The target is the metalloprotease TldD/E N-terminal domain-containing protein.

Target sequence: MRESPVSAARTAIGDHLRSLVYFTANGHDQIYLRSDLERGADVDRSAENERLGFPSMAAYGDSELGDYRFTVRAFSRGYVVRVIAGDRGAFATTDEMPISEFEEVATAIEKVLEEAR

Starting antibody Fv, numbered sequentially along each chain: VH: QVQLQQSGPRLVRPSQTLSLTCAISGDSDDDEIQFWSWIRQSPSRGLEWLGRTYYDGEWKNDYAVSVKSRITVNPDTSRNQFTLQLNSVTPEDTALYYCAREKPIGFYEVPKVFAYWGQGTLVTVSS VL: QSALTQPASVSGSPGQSITISCTGTSSDGGLSGFVNWYQQHPDKAPKVLLYETNQRPSGVSSRFSGSKSGNTASLTISGLQAEDQADYHCSSGPDIHTWVFGGGTKLTVL

Co-folded model of the target and the binder:
Amino acid sequence: MRESPVSAARTAIGDHLRSLVYFTANGHDQIYLRSDLERGADVDRSAENERLGFPSMAAYGDSELGDYRFTVRAFSRGYVVRVIAGDRGAFATTDEMPISEFEEVATAIEKVLEEAR
Amino acid sequence: QVQLQQSGPRLVRPSQTLSLTCAISGDSDDDEIQFWSWIRQSPSRGLEWLGRTYYDGEWKNDYAVSVKSRITVNPDTSRNQFTLQLNSVTPEDTALYYCAREKPIGFYEVPKVFAYWGQGTLVTVSS
Amino acid sequence: QSALTQPASVSGSPGQSITISCTGTSSDGGLSGFVNWYQQHPDKAPKVLLYETNQRPSGVSSRFSGSKSGNTASLTISGLQAEDQADYHCSSGPDIHTWVFGGGTKLTVL
């Protein structure tokens, strides 16, 4: 049985995962929300802000640091971890969690984007 | 190929409970989360999503605010069906009722389109 | 009251292009998410026409296109044909737990 991308993300991130949002330049869709939470008014604003990543990634083309991997935004009560691939993106919001875990979080988000293909 | 067949009475008296059944046949992909919705349509309100049931480790429901106090959607897995119950109906509940399945389009785990619809049941609420 | 506003009717002549709008209300946070469109011929159930605002399922003519700007999504039908005469409904999921539909638009082909 193949594990779903959202289920894989929940397994990788654990109880720290708050929500997961898929987006393109044309809109977004919240595809996971932890059962103890309600949709916050700022989900739409966050999606609008993260869509700005599409034009901004061109600024890092041919970087000496290599290819883009992911973006982390740190807030006083949690994090946003965002991945963009081509014309598609996804971001997770999390509770406080160790910074060392962010590569695993980004990998789980990449699986969501692969399923969207 | 998934097919949805509806059944239930077409006339219901005010204050009674409207009950409809949706029978599911055809293909099932066991790996898909199954989301089963009821949607109604009237000339004055157009299409109106009423609620759904789905399994995510346990059976859960989501209901539209406008009917949340009166609606129940239940699965009947032994008969591969799901039902709508709408309590305390009034003539404003007169409508064409559809059952529908949400289906992912290629890349979502969570379905985001209503891809399969039943044939519709016109229910009239009057004395 | 529908949370999404559509014109009640639009009309066009064969060969013309027409646009049907779908506008979100501010109380529901606008229409920043994806919008789906359904086509409904008389006495039939709705059929998916567009998803994710502008994506066509297999079998849907390229004459149908979608866009969104700000709080308004648009369905455009180019090269209007007699069989396009139908009702058209927009929908969105304002959160993971709910769906809403527009009031519907009746397209008449003259």

All structures and binding changes described here are computed predictions, not laboratory measurements.

Trial 1 makes the substitution heavy Y108F in CDR-H3 and shows essentially no change in predicted affinity. Heavy Tyr108 rests against target Tyr22, while phenylalanine also reaches target Ile31, Val112 and Leu113. Elsewhere, light Ile96 loses contact with target Leu33. The hydroxyl seems dispensable, but the wider hydrophobic contact brings no net benefit, so the starting design remains the parent, the best design so far.

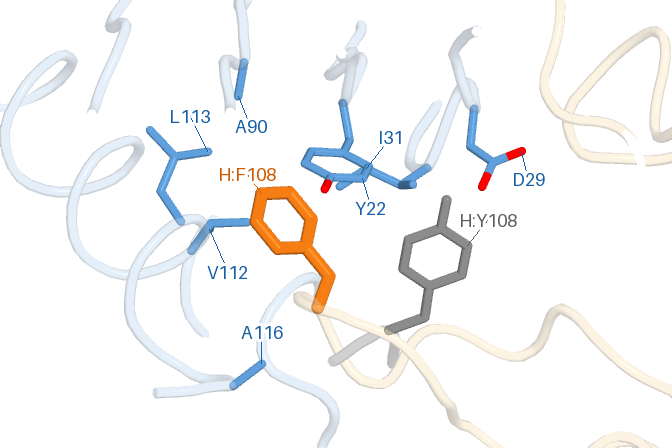
Heavy Y108F near target Tyr22, Ile31, Val112 and Leu113, with the old side chain gray, the new one orange and target residues blue. The close-ups each come from a single predicted structure, whose polar contacts are dashed; a bond that most other predictions lack is treated as absent in the text.

In trial 2, the light G93K variant's affinity is estimated to be higher than the parent's. This CDR-L3 glycine has no stable target contact, whereas lysine grazes target Asp29. Heavy Asp31 also gains a backbone hydrogen bond to target Arg2, and heavy Tyr108 meets target Ala116. A positive charge near the target's aspartate may help, although no salt bridge appears. The substitution is carried forward.

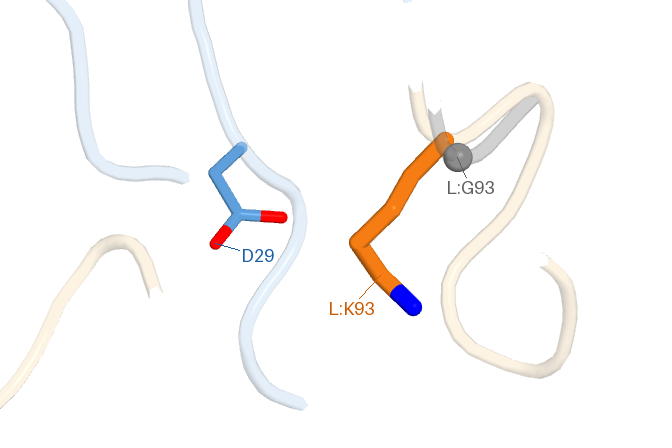
Light G93K beside target Asp29.

Trial 3 evaluates light F34A, and this binder is predicted to bind far more weakly than the parent. Light Phe34, in CDR-L1, lies across target Tyr22, Phe23, Thr24 and Asn26 through Asp29, and its backbone hydrogen-bonds to that of target His28. With alanine, the complex cannot be placed reliably. A methyl group presumably cannot cover the strand surface that the ring does. The parent stays.

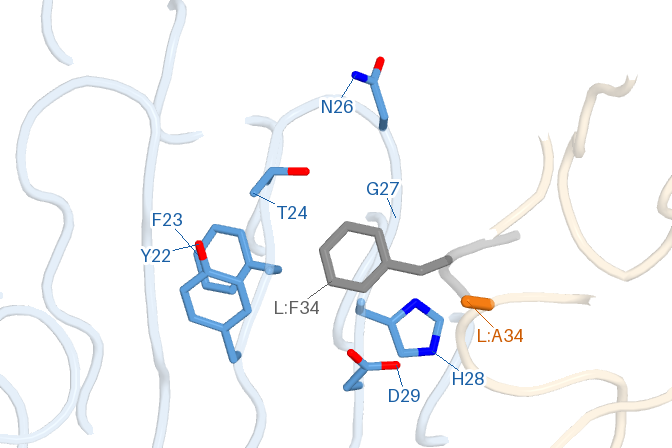
Light F34A with target Tyr22, Thr24, His28 and Asp29.

The heavy F107E variant of trial 4 is expected to associate about as readily as the parent. This CDR-H3 position trades packing against target Arg117 for a salt bridge with target Arg2. Meanwhile, the salt bridge from light Glu52 to target Arg88 disappears, as does the hydrogen bond from heavy Asp31 to target Arg2. Gains and losses may cancel, and the parent is unchanged.

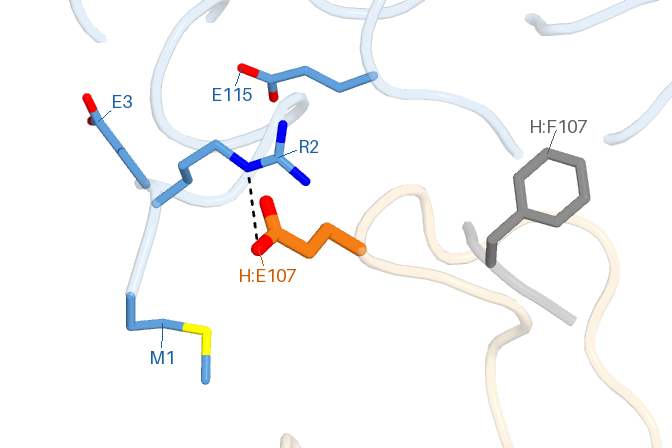
Heavy F107E near target Met1, Arg2, Glu3 and Glu115, with the old binder laid onto the new pose.

With light F34R and light H97Y introduced in trial 5, predicted affinity falls sharply. In the parent, light Phe34 covers the strands around target His28, and light His97 in CDR-L3 leans on target Arg39. The variant has no dependable pose from which to read new contacts. A flexible, charged arginine is plausibly a poor replacement for the ring, but either substitution could contribute, and neither is kept.

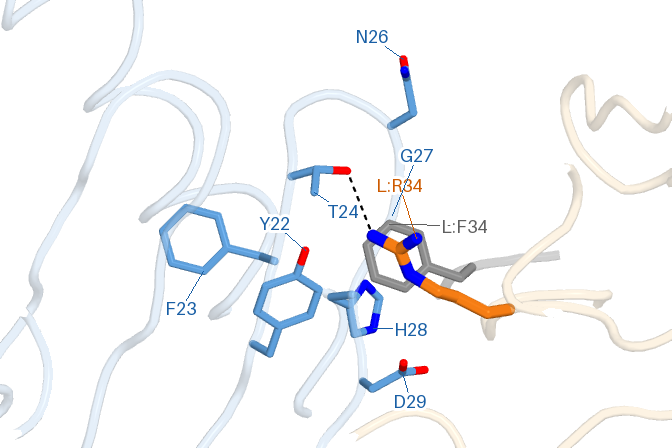
Light F34R with target Tyr22, Thr24, His28 and Asp29.

Trial 6, heavy D31Y with light F34Q, leaves predicted affinity diminished relative to the parent. Light Gln34 keeps the backbone pairing with target His28 and adds hydrogen bonds to target Thr24 and Gly27, but no longer covers target Tyr22, Phe23 or Asp29. Heavy position 31, in CDR-H1, exchanges its hold on target Arg2 for contact with target Met1. New polar bonds may not repay lost aromatic packing, though the two effects cannot be separated. Both are dropped.

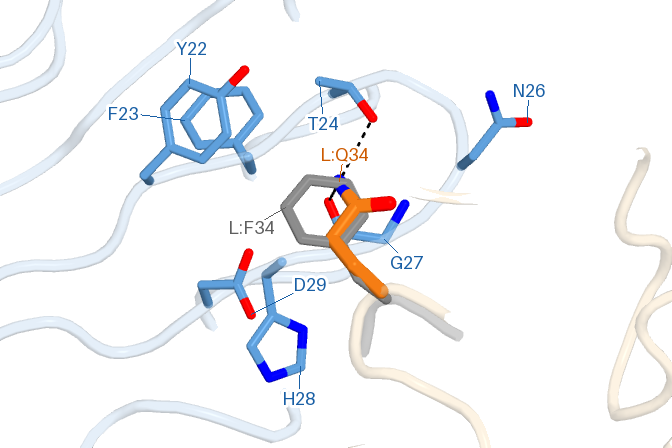
Light F34Q with target Tyr22, Thr24, Gly27 and His28.

Trial 7 pairs light S32T with light F34Y and shows a loss in computed affinity. In CDR-L1, light Thr32 lacks the serine's hydrogen bond to target Asp44. Light Tyr34 retains most of the ring's packing and hydrogen-bonds to target Thr24, but loses target Phe23. The salt bridge from light Glu52 to target Arg88 also goes. This loop may fit too closely for even these conservative changes together, and the parent stays.

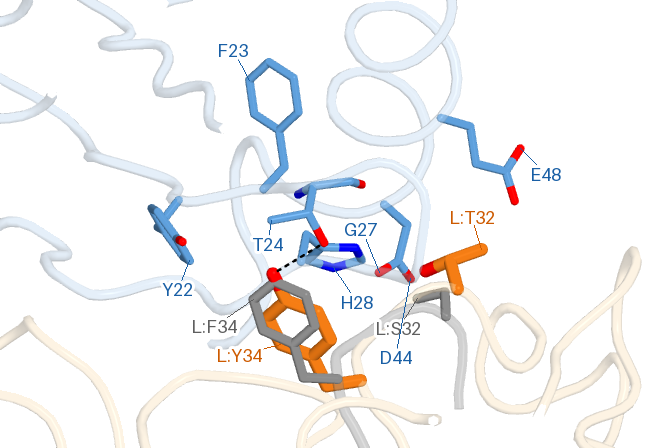
Light F34Y and S32T with target Phe23, Thr24, His28, Asp44 and Glu48.

In trial 8, the affinity of the variant with heavy V110M and light N54Y is estimated to be lower than the parent's. Heavy Met110 in CDR-H3 keeps the valine's contact with target Ile31 and extends to target Pro5. Light Tyr54 in CDR-L2 presses on target Asn26, which asparagine only brushes. Both larger side chains add contact, so local packing does not explain the loss, although heavy Asp31 does release target Arg2. Neither is kept.

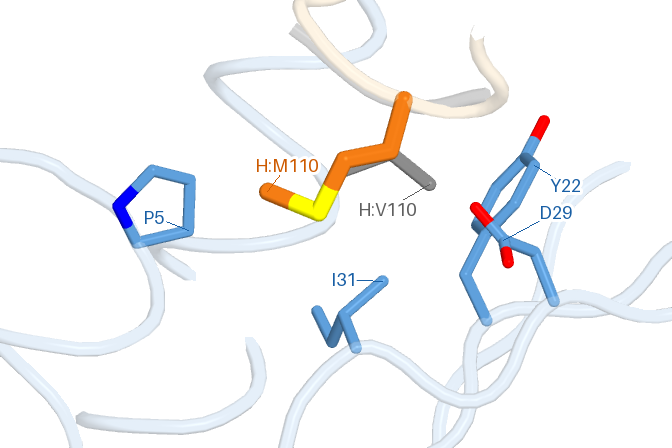
Heavy V110M with target Pro5, Tyr22, Asp29 and Ile31.

Trial 9 evaluates heavy E32D with light N54D, a binder predicted to bind about as strongly as the parent. Shortening heavy Glu32 in CDR-H1 removes its contact with target Arg2, while light Asp54 turns a marginal contact with target Asn26 into a hydrogen bond. One change may offset the other, or both may matter little. The parent stands.

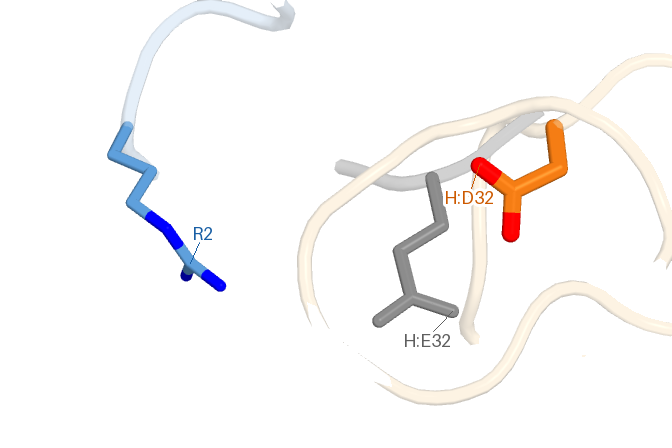
Heavy E32D beside target Arg2.

The variant of trial 10, light E52R with light D95L, is expected to associate less readily than the parent. Light Glu52 in CDR-L2 and light Asp95 in CDR-L3 form salt bridges with target Arg88 and Arg39, respectively. Both bridges vanish: light Arg52 merely skims target Tyr22 and Ala116, and light Leu95 touches target Arg39 without pairing its charge. These target arginines appear to favor acidic partners, though the cost of each substitution is unknown. Both acids are retained.

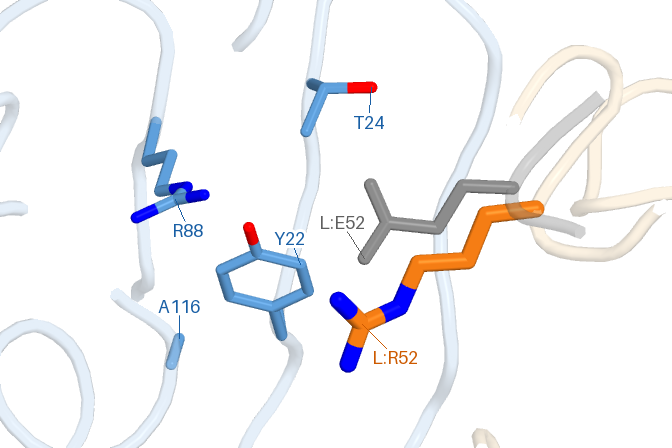
Light E52R with target Tyr22, Thr24, Arg88 and Ala116.

With light G33Y and light I96T introduced in trial 11, modelled affinity falls. Light Gly33 in CDR-L1 has only faint contacts, while tyrosine lies against target His28 and hydrogen-bonds to target Asp44, which loses its bond to light Ser32. In CDR-L3, light Thr96 meets target Gln30, Ile31 and Tyr32 as isoleucine does, but offers less nonpolar surface. Crowding at the glycine site or poorer hydrophobic packing could be responsible. The pair is set aside.

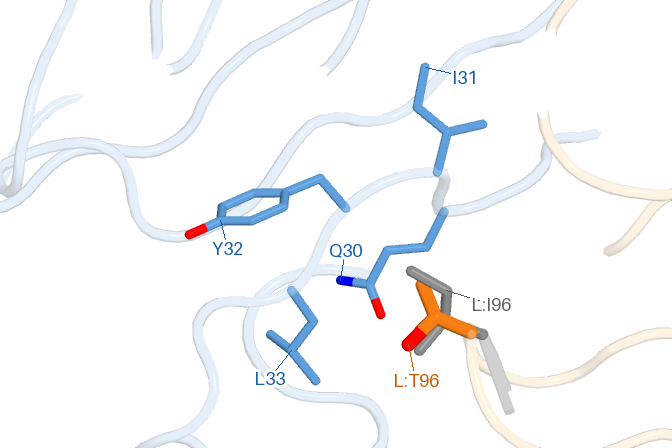
Light I96T along target Gln30, Ile31, Tyr32 and Leu33.

Trial 12, heavy G57D with heavy P111T, leaves predicted affinity improved over the parent. Heavy position 57, in CDR-H2, has no persistent target contact before or after. In CDR-H3, heavy Pro111 scarcely reaches target Asp29, whereas threonine settles against both target Asp29 and Tyr22. Target Arg2 switches its hydrogen bond from the backbone of heavy Asp31 to that of heavy Tyr108. Removing proline may let the loop fit better, but an indirect effect of the new aspartate is also possible. Both are carried forward.

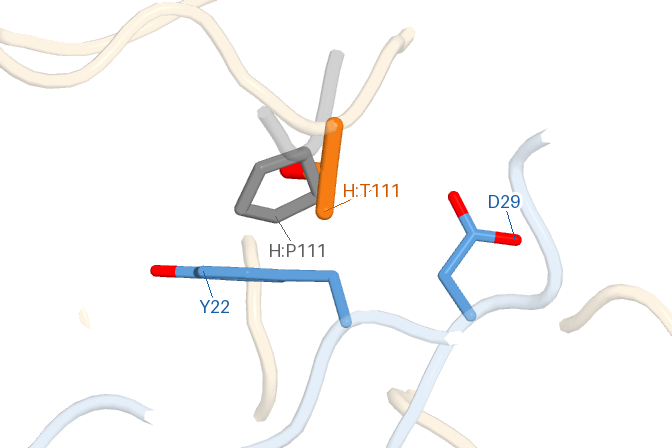
Heavy P111T with target Tyr22 and Asp29.

Trial 13 combines heavy F107E with light S32Q and shows a gain in computed affinity. Heavy position 107 gives up packing against target Ala116 and Arg117, and a backbone bond to target Arg2, to pair its backbone with that of target Ala116, despite the nearby negative charge of target Glu115. Light Gln32 keeps the backbone bond to target His28 and still touches target Asp44, but loses the hydrogen bonds to target Asp44 and Arg51.

Elsewhere, heavy Asp56 gains a salt bridge with target Arg10, and heavy Tyr108 shifts onto target Glu114 and Glu115. Since heavy F107E alone is neutral in an earlier parent, the gain could reflect the glutamine, the altered CDR-H3 or their combination. Both substitutions join the parent.

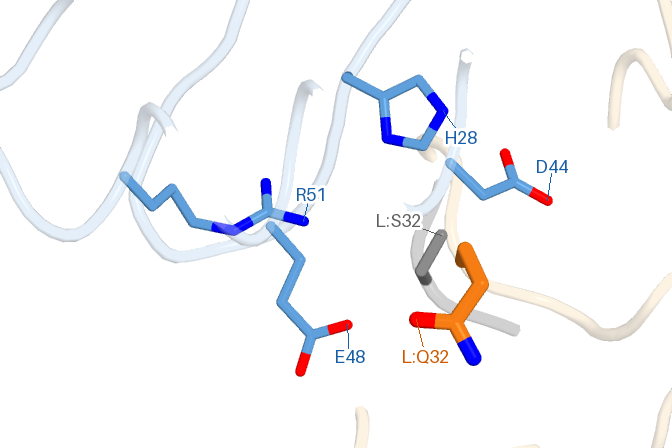
Light S32Q with target His28, Asp44, Glu48 and Arg51.

In trial 14, the heavy D29T variant's affinity is estimated to be close to the parent's. This CDR-H1 aspartate makes no lasting target contact, and threonine only grazes target Met1. The position seems peripheral, and the substitution is not kept.

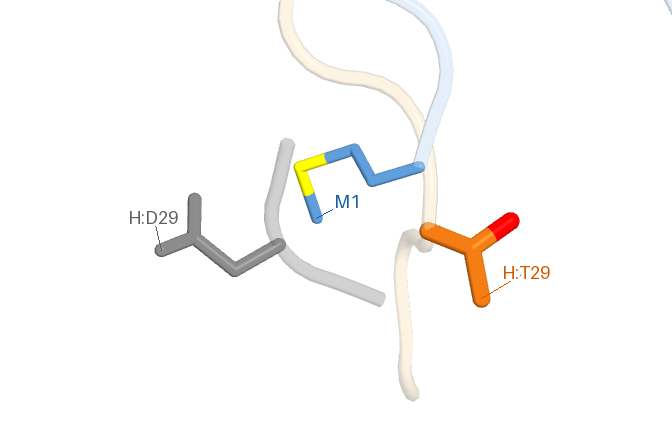
Heavy D29T near target Met1, with the old binder laid onto the new pose.

Trial 15 evaluates heavy D29G with heavy Y108V, and this binder is predicted to bind about as strongly as the parent. Heavy Gly29 just brushes target Arg2. Heavy Val108 keeps the tyrosine's contacts with target Arg88, Leu113 and Glu114, exchanging target Glu115 for Tyr22. Heavy Glu107 gains a salt bridge with target Arg88, while heavy Val110 loses target Val112. A ring appears unnecessary at heavy position 108 in this setting, but the parent stays.

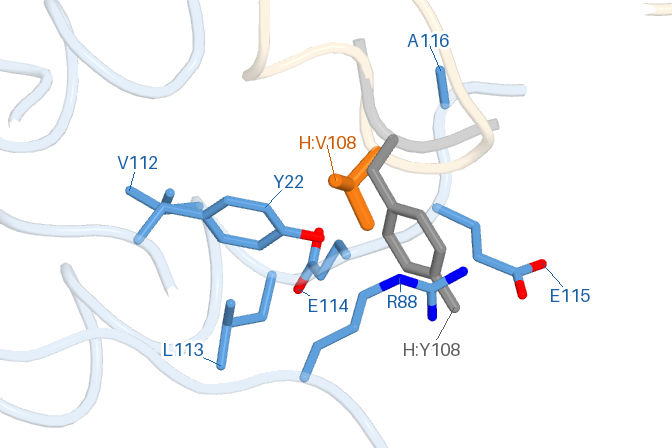
Heavy Y108V with target Tyr22, Arg88, Leu113, Glu114 and Glu115.

Trial 16, heavy K60Q, leaves predicted affinity at about the parent's level. Neither lysine nor glutamine at this CDR-H2 position engages the target consistently, which probably explains why removing the charge matters little. Lysine is retained.

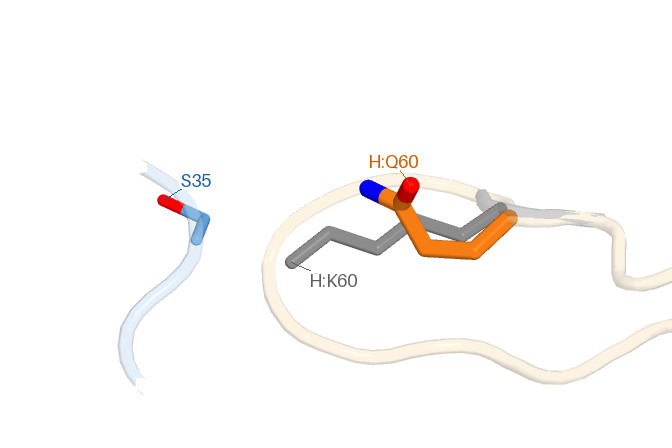
Heavy K60Q with target Ser35.

The best design overall is that of trial 13, carrying heavy G57D, F107E and P111T with light S32Q and G93K. Its predicted binding ranks far above that of the starting design.

Final sequence: VH: QVQLQQSGPRLVRPSQTLSLTCAISGDSDDDEIQFWSWIRQSPSRGLEWLGRTYYDDEWKNDYAVSVKSRITVNPDTSRNQFTLQLNSVTPEDTALYYCAREKPIGEYEVTKVFAYWGQGTLVTVSS VL: QSALTQPASVSGSPGQSITISCTGTSSDGGLQGFVNWYQQHPDKAPKVLLYETNQRPSGVSSRFSGSKSGNTASLTISGLQAEDQADYHCSSKPDIHTWVFGGGTKLTVL

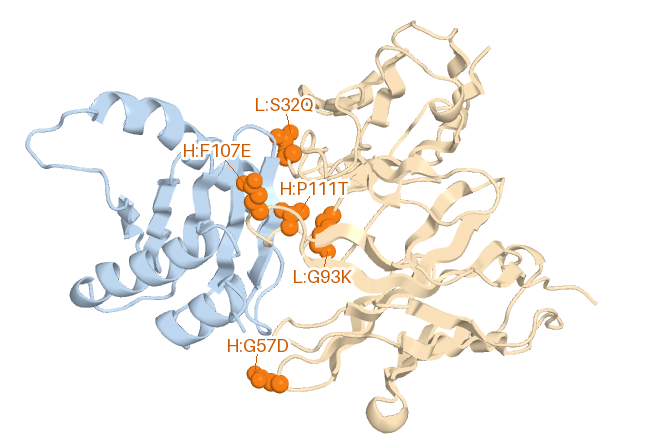
The whole final complex, with the target pale blue, the binder pale orange and side chains that differ from the start as orange spheres.

The predictions favor a binder that covers the target's strands from Tyr22 to Leu33 with largely nonpolar side chains. The clearest preference is for phenylalanine at light position 34, which combines broad packing with a backbone bond to target His28. Light Ile96 and heavy Val110 supply branched hydrophobic side chains around target Ile31, and light Thr53 hydrogen-bonds to the backbone of target Asn26. Heavy position 108 packs near target Leu113 and accepts tyrosine, phenylalanine or valine in the backgrounds tried.

Around this core, the predictions favor acids facing the target's arginines: light Glu52 at Arg88, light Asp95 at Arg39 and heavy Asp56 at Arg10. They also favor lysine over glycine at light position 93 and, as pairs, heavy Asp57 with heavy Thr111 and heavy Glu107 with light Gln32. They disfavor replacing light Phe34 or removing both of those light-chain acids, and the variants with bulkier residues at light position 33 or heavy position 110 also fare worse, though neither change is tested alone. The substitutions tried at heavy positions 29 and 60 offer little, and extra contacts alone are no assurance of higher predicted affinity.